Interviewer: The starting design is a nanobody against a bacterial RelE/StbE replicon stabilization toxin.

The target: MTYELEFDPRAWREWQKPGETVKKQFKNKLQQIVQNLRIESARLSDLPDCYKIKLKASGYRLVYQVRDSVVVVYVIAIGKREKAAVYHQANKRL

The nanobody: EVQLVESGGGVVQPGRSLRLSCAASGFTISSYVMHWVRQAPGKGLEWIGNITARGATYYNPSLKSLVTISRDDSTNTLYLQMNSLRAEDTAIYYCARASGILGFDPGEYDSWGKGTLVTVSS

This is the structural model for those sequences.
Amino acid sequence: MTYELEFDPRAWREWQKPGETVKKQFKNKLQQIVQNLRIESARLSDLPDCYKIKLKASGYRLVYQVRDSVVVVYVIAIGKREKAAVYHQANKRL
Amino acid sequence: EVQLVESGGGVVQPGRSLRLSCAASGFTISSYVMHWVRQAPGKGLEWIGNITARGATYYNPSLKSLVTISRDDSTNTLYLQMNSLRAEDTAIYYCARASGILGFDPGEYDSWGKGTLVTVSS
């Protein structure tokens, strides 16, 4: 059973903003994540079954939720701003 | 052999609607991310949108209100509905199969159709 990748509509709009280098870095990590969904060190404790991806060089962050009932890795929010702002946006979208 | 055959193109008046079809053979269309892409005369490729294996759709923001992608799994066929056609929509329209599970972005294709020409002209 292979998890599909889906985007919150607002996260899809945010996905259009970064350049190709940032997108490639996210794609590489998301490819790993659909095979190994839950990386405990990246868990966001205040959001149910949510995890982060941080790209150090660019400062971009991505928040995803594992949704086992529909077999989906759901991308909730993507941003370059402070990590707190991206996590706040993710919380508002759940 | 993987094949994608687009059809439904032709000459159409501005303001009209048109539905394109993409018949797939050699694979199950619902197992892949499928894309629509177009190329206007003398221009580069422009991504229109996609549909995932689960049926979720994502669109080029500049075209979102004008196009709808759907699929009929029983006939293994992908569709592109285009509304309010304009002269700038004149292009060859292609369907394409994503090269992998993360092929939701433009440029990640492993198979293409020959295309179907749409000409929007009064």
């Amino acid at each position: 059973m292979t998890y599909e990748l889906e985007f919150d509509p607002r996260a899809w709009r945010e996905w259009q903003k970064p350049g190709e280098t940032v997108k490639k870095q996210f794609k590489n990590k998301l490819q790993q994540i659909v095979q190994n969904l839950r990386i405990e060190s990246a868990r966001l404790s205040d959001l149910p079954d949510c995890y982060k991806i941080k790209l150090k060089a660019s400062g971009y962050r991505l928040v995803y939720q594992v949704r086992d009932s529909v077999v989906v890795v759901y991308v909730i929010a993507i941003g370059k701003r402070e990590k707190a702002a991206v996590y706040h946006q993710a919380n508002k979208r759940l | 052999e993987v094949q994608l055959v687009e059809s439904g193109g032709g000459v159409v008046q501005p303001g009209r609607s048109l539905r394109l079809s993409c018949a797939a053979s050699g694979f199950t269309i619902s197992s892949y991310v499928m894309h629509w892409v177009r190329q206007a005369p003398g221009k580069g490729l422009e991504w229109i949108g996609n549909i995932t294996a689960r049926g979720a759709t994502y669109y080029n923001p500049s075209l979102k209100s004008l196009v709808t992608i759907s699929r009929d799994d029983s006939t293994n066929t992908l569709y592109l509905q285009m509304n309010s056609l304009r002269a700038e929509d004149t292009a060859i329209y292609y369907c394409a199969r994503a090269s992998g599970i993360l092929g939701f972005d433009p440029g990640e294709y492993d198979s293409w159709g020959k295309g179907t020409l749409v000409t929007v002209s009064s």

How does it sit?

Designer: Its CDR2 loop lies along the target strand carrying Glu4, Glu6 and Phe7, while CDR3 reaches the helical residues Trp15, Lys27 and Leu30. Numbering is sequential along each chain. All structures and binding outcomes here are computed, not measured.

Interviewer: The first candidate changes the binder's tyrosine 58 to valine. What happens?

Designer: Tyr58, in CDR2, rests against the target's Phe7 and Trp12 and hydrogen-bonds to the Phe7 backbone. With valine, a much weaker binder is expected. No reliable placement emerges; perhaps this short, branched side chain cannot cover the aromatic surface.

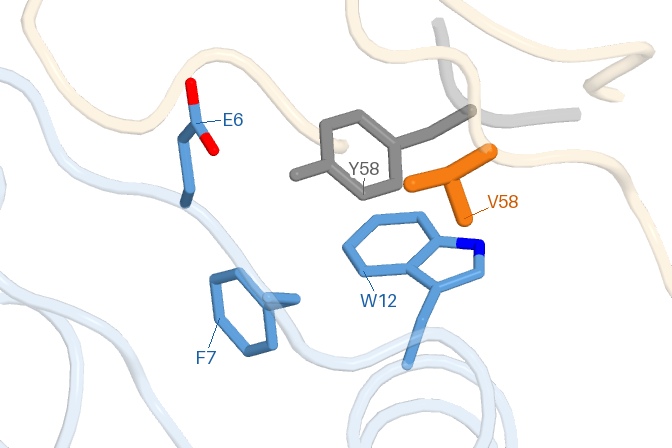
Tyrosine 58 to valine, with the old side chain gray, the new one orange, and target Glu6, Phe7 and Trp12 blue. The close-ups each come from a single predicted structure, whose polar contacts are dashed; the text goes by what most predictions agree on, which may be fewer bonds.

Interviewer: And isoleucine 101 to tryptophan, in CDR3?

Designer: Ile101 only grazes the target's Thr2 and Val34. Predicted binding is about the same, so isoleucine stays. Tryptophan hydrogen-bonds to the target's Tyr3 backbone and meets Leu5, Leu30, Gln31 and Val34, leaving the lack of gain unexplained.

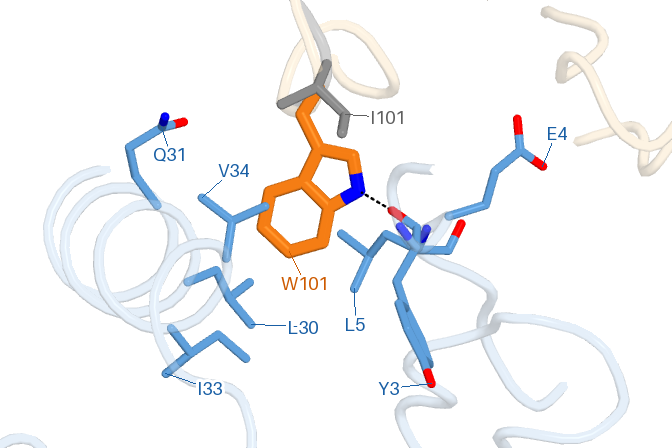
Isoleucine 101 to tryptophan, near target Tyr3, Leu5 and Val34.

Interviewer: What about alanine 53 to arginine, in CDR2?

Designer: Ala53 hardly reaches the target's Glu4. This candidate is expected to be a stronger binder and becomes the best design so far. Arg53 forms a salt bridge with Glu4 and hydrogen-bonds to it through its own backbone. A long, positive side chain probably suits this acidic strand.

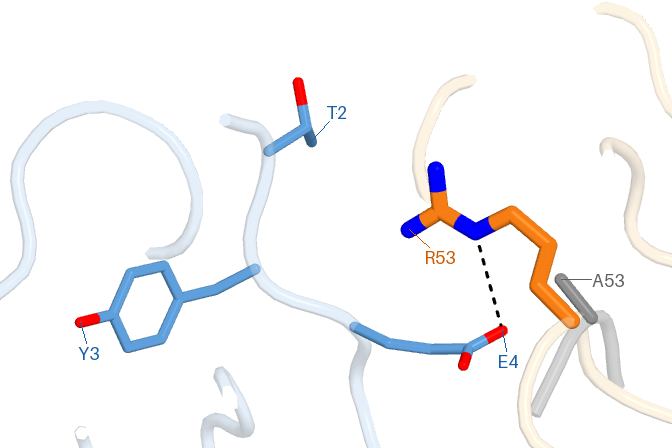
Alanine 53 to arginine, beside target Thr2, Tyr3 and Glu4.

Interviewer: Then arginine 53 to asparagine?

Designer: That replaces the residue paired with the target's Glu4. The prediction is a far weaker binder, with no dependable pose. Shorter and neutral, asparagine cannot form the salt bridge, though alanine held a pose without one, so that is probably only part of the reason.

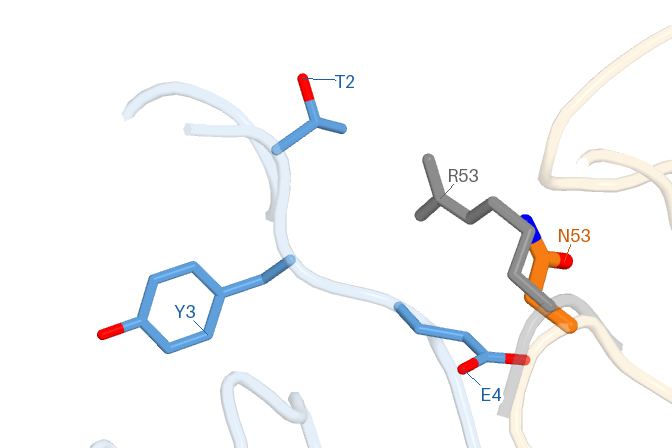
Arginine 53 to asparagine, beside target Thr2, Tyr3 and Glu4.

Interviewer: How does tyrosine 58 to phenylalanine fare?

Designer: Tyr58 now touches the target's Glu6, Phe7 and Trp12, still bonding to the Phe7 backbone. Expected binding is much weaker. The nanobody shifts, putting Phe58 against the target's Glu4, Leu5 and Val34. The missing hydroxyl may have helped hold the ring in place.

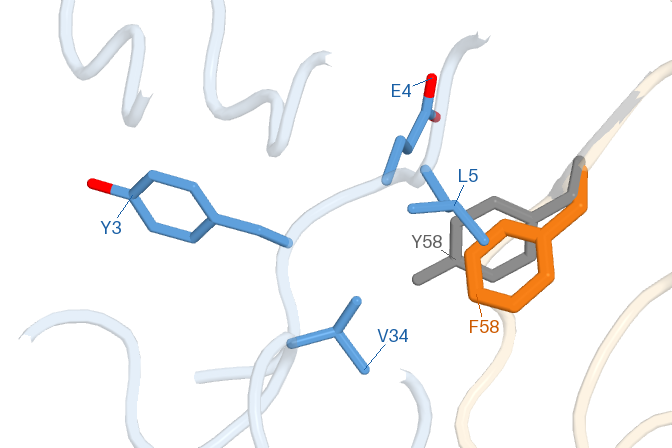
Tyrosine 58 to phenylalanine, with the old binder overlaid on the new pose near target Glu4, Leu5 and Val34.

Interviewer: What of arginine 54 to phenylalanine?

Designer: Arg54, in CDR2, forms a salt bridge with the target's Glu6, touches Val70 and Val72, and bonds through its backbone to Glu4. This is expected to be a far weaker binder. It cannot be placed with confidence, plausibly because a rigid, uncharged ring is a poor partner for glutamate.

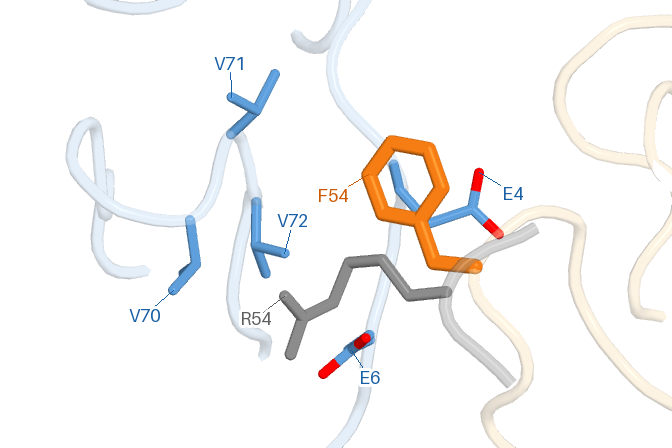
Arginine 54 to phenylalanine, near target Glu6, Val70 and Val72.

Interviewer: And phenylalanine 104 to tyrosine?

Designer: Phe104, in CDR3, nestles among the target's Leu5, Phe7, Trp12 and Lys27. A much weaker binder is predicted. There is no trustworthy pose to inspect, but burying a hydroxyl in this largely nonpolar patch could be costly.

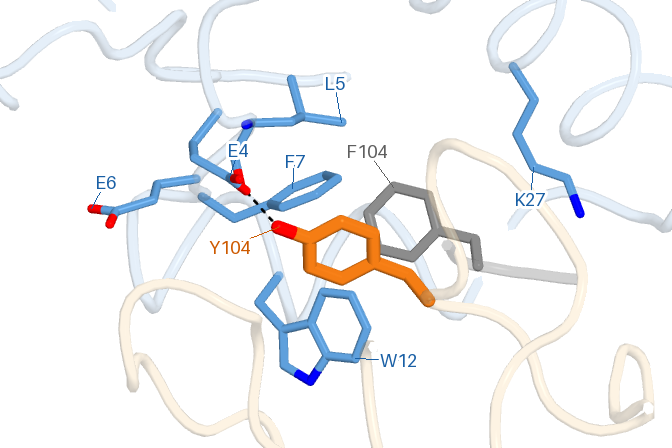
Phenylalanine 104 to tyrosine, among target Leu5, Phe7 and Trp12.

Interviewer: What does threonine 52 to serine do?

Designer: Thr52, in CDR2, leans on the target's Glu4. The mutation is expected to give a weaker binder. Serine hydrogen-bonds to Glu4, but the binder's Tyr58 loses contact with the target's Glu6. Threonine's methyl group may help seat the loop.

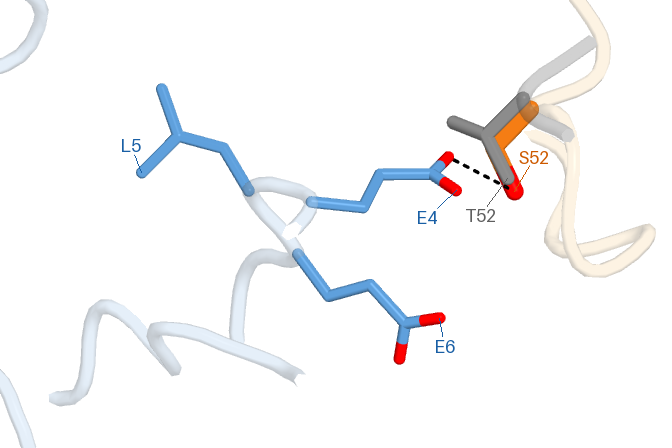
Threonine 52 to serine, beside target Glu4, Leu5 and Glu6.

Interviewer: And tyrosine 59 to proline?

Designer: Tyr59, in CDR2, hydrogen-bonds through its backbone to the target's Trp12. Predicted binding weakens. That bond survives, so the contacts don't explain it; proline may strain the local backbone.

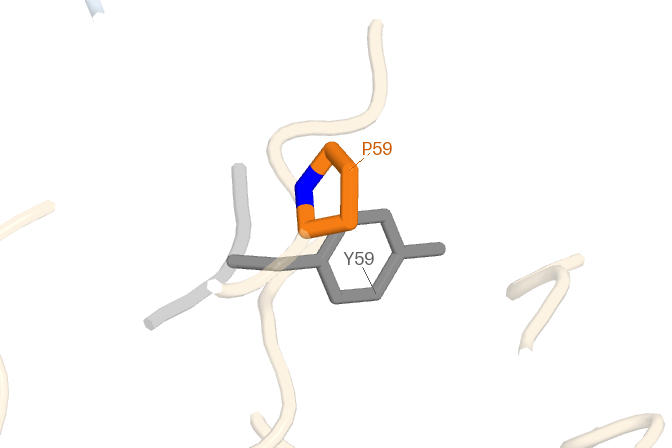
Tyrosine 59 to proline, with no target residue close enough to draw.

Interviewer: What about aspartate 105 to phenylalanine?

Designer: Asp105, in CDR3, makes a salt bridge with the target's Lys27. This candidate is expected to be a much stronger binder, and Phe105 joins Arg53 in the best design so far. The ring contacts the target's Leu5, Phe7, Trp15, Lys27 and Leu30. Burying that greasy surface probably outweighs the lost charge pair.

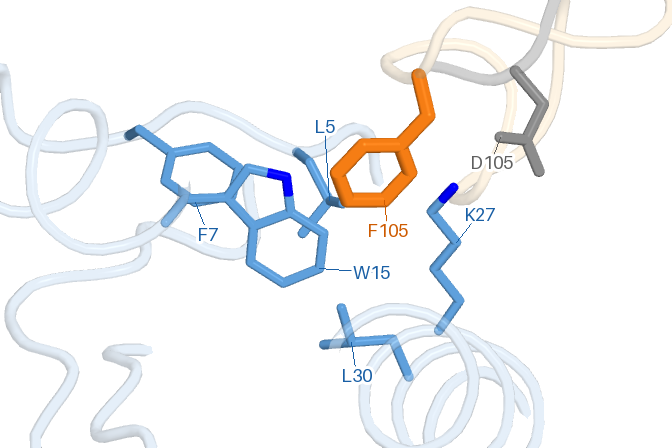
Aspartate 105 to phenylalanine, with the old binder overlaid on the new pose near target Phe7, Trp15 and Lys27.

Interviewer: How about isoleucine 101 to phenylalanine?

Designer: By now Ile101 sits against the target's Leu5, Val34 and Val73. Expected binding is essentially unchanged, and isoleucine remains. The ring keeps those target contacts and adds Tyr3 and Leu30, suggesting that extra bulk here buys little.

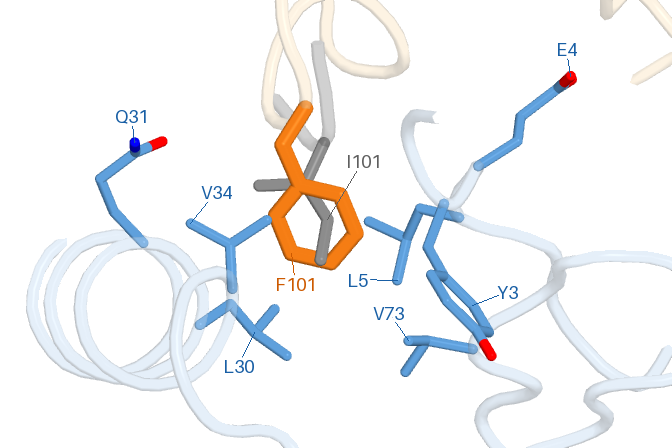
Isoleucine 101 to phenylalanine, near target Leu5, Val34 and Val73.

Interviewer: And phenylalanine 105 to tryptophan?

Designer: Phe105 occupies the patch formed by the target's Leu5, Phe7, Trp15, Lys27 and Leu30. Tryptophan is expected to make a weaker binder. It loses Leu30, while the binder's Ile101 and Leu102 lose the target's Val34 and Lys27, respectively. The larger ring probably nudges the loop out of its fit.

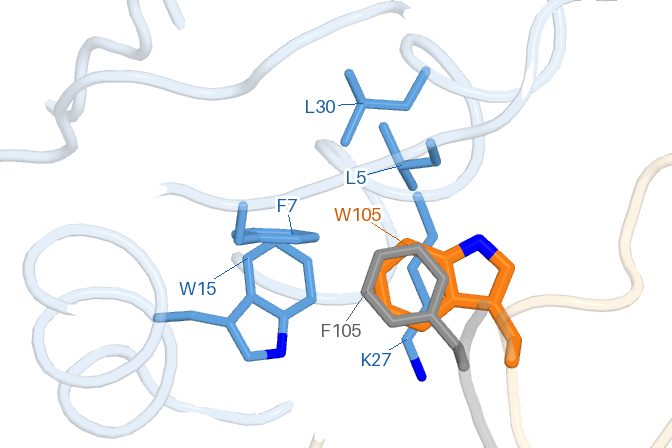
Phenylalanine 105 to tryptophan, among target Phe7, Trp15 and Leu30.

Interviewer: What happens with tyrosine 58 to leucine?

Designer: Tyr58 still contacts the target's Phe7 and Trp12 and bonds to the Phe7 backbone. The prediction is a comparable binder, so tyrosine is kept. Leucine meets the target's Pro9 and Trp12, and the binder's Pro61 moves against Trp12 and Arg13 of the target. This repacking may offset the lost bond. Valine and phenylalanine came before Phe105 was present, so the comparison with them is imperfect.

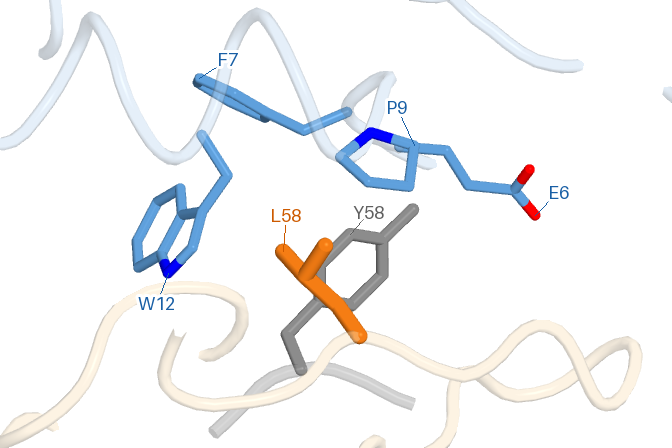
Tyrosine 58 to leucine, near target Phe7, Pro9 and Trp12.

Interviewer: And arginine 54 to valine?

Designer: Arg54 touches the target's Val70 and pairs with its Glu6. A weaker binder is expected. Valine still reaches Glu6 but makes no salt bridge, which, as with phenylalanine here, suggests that the charge matters.

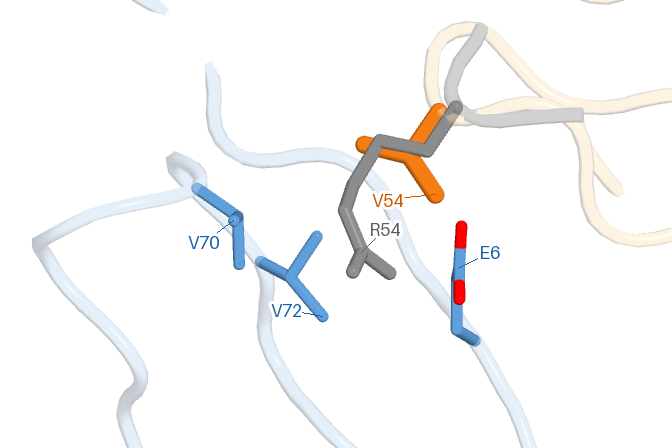
Arginine 54 to valine, near target Glu6, Val70 and Val72.

Interviewer: What about glutamate 108 to tyrosine?

Designer: Glu108, in CDR3, has no lasting contact with the target. The candidate is expected to be a stronger binder, making it the best design so far. Tyr108 only brushes the target's Lys27. Elsewhere, the binder's Ile101 gains a backbone-to-backbone hydrogen bond with the target's Tyr3, while its Arg53 loses the backbone bond to the target's Glu4. The benefit may be indirect, through loop shape.

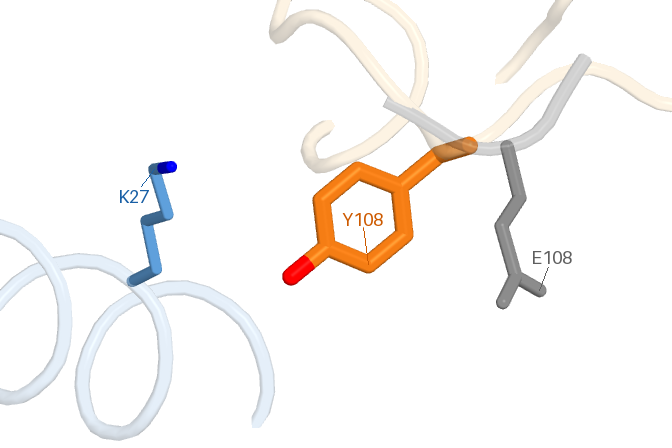
Glutamate 108 to tyrosine, near target Lys27.

Interviewer: And leucine 102 to arginine?

Designer: Leu102, in CDR3, lies against the target's Lys27 and Gln31. Predicted binding holds about level, so leucine stays. Arginine loses Lys27 but keeps Gln31 and bonds to it through its own backbone, possibly an even trade.

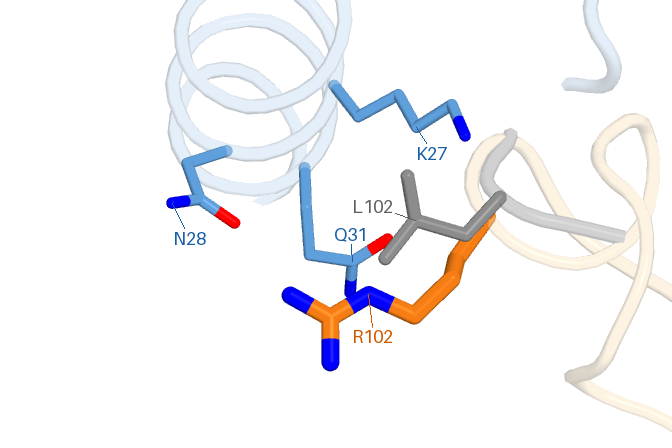
Leucine 102 to arginine, beside target Lys27, Asn28 and Gln31.

Interviewer: Which design is best overall?

Designer: The one combining alanine 53 to arginine, aspartate 105 to phenylalanine and glutamate 108 to tyrosine. It is expected to be a much stronger binder than the start, with a confidently predicted interface.

Its sequence: EVQLVESGGGVVQPGRSLRLSCAASGFTISSYVMHWVRQAPGKGLEWIGNITRRGATYYNPSLKSLVTISRDDSTNTLYLQMNSLRAEDTAIYYCARASGILGFFPGYYDSWGKGTLVTVSS

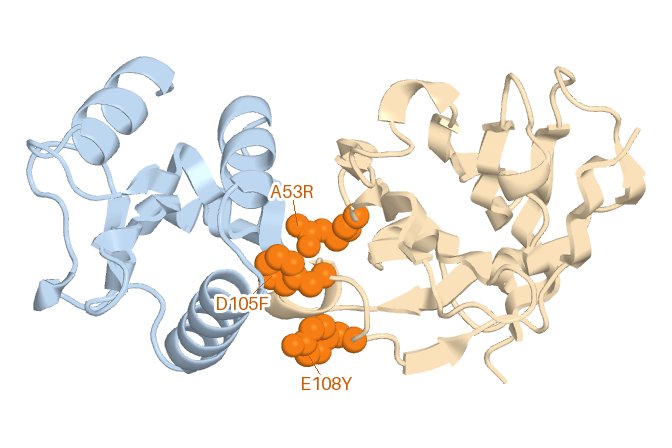
The final complex, with the target pale blue, the binder pale orange and side chains that differ from the start as orange spheres.

Interviewer: So what does this target want from a binder?

Designer: The predictions favor positive charge along its acidic strand, with binder Arg53 and Arg54 facing target Glu4 and Glu6. They also favor binder Phe104 and Phe105 over the nonpolar surface around target Leu5, Phe7, Trp12 and Trp15.

In supporting roles on the binder, they prefer Thr52, Tyr108 and a residue at 58 that covers the target's Trp12: tyrosine, or leucine at least when Phe105 is present. Positions 101 and 102 look more tolerant, accepting aromatics and arginine, respectively, without gain.

They argue against neutral replacements for Arg53 or Arg54, serine at 52, valine or phenylalanine at 58, and proline at 59. On the nonpolar patch, fit appears to matter more than size, so avoid an added hydroxyl at 104 or a larger ring at 105.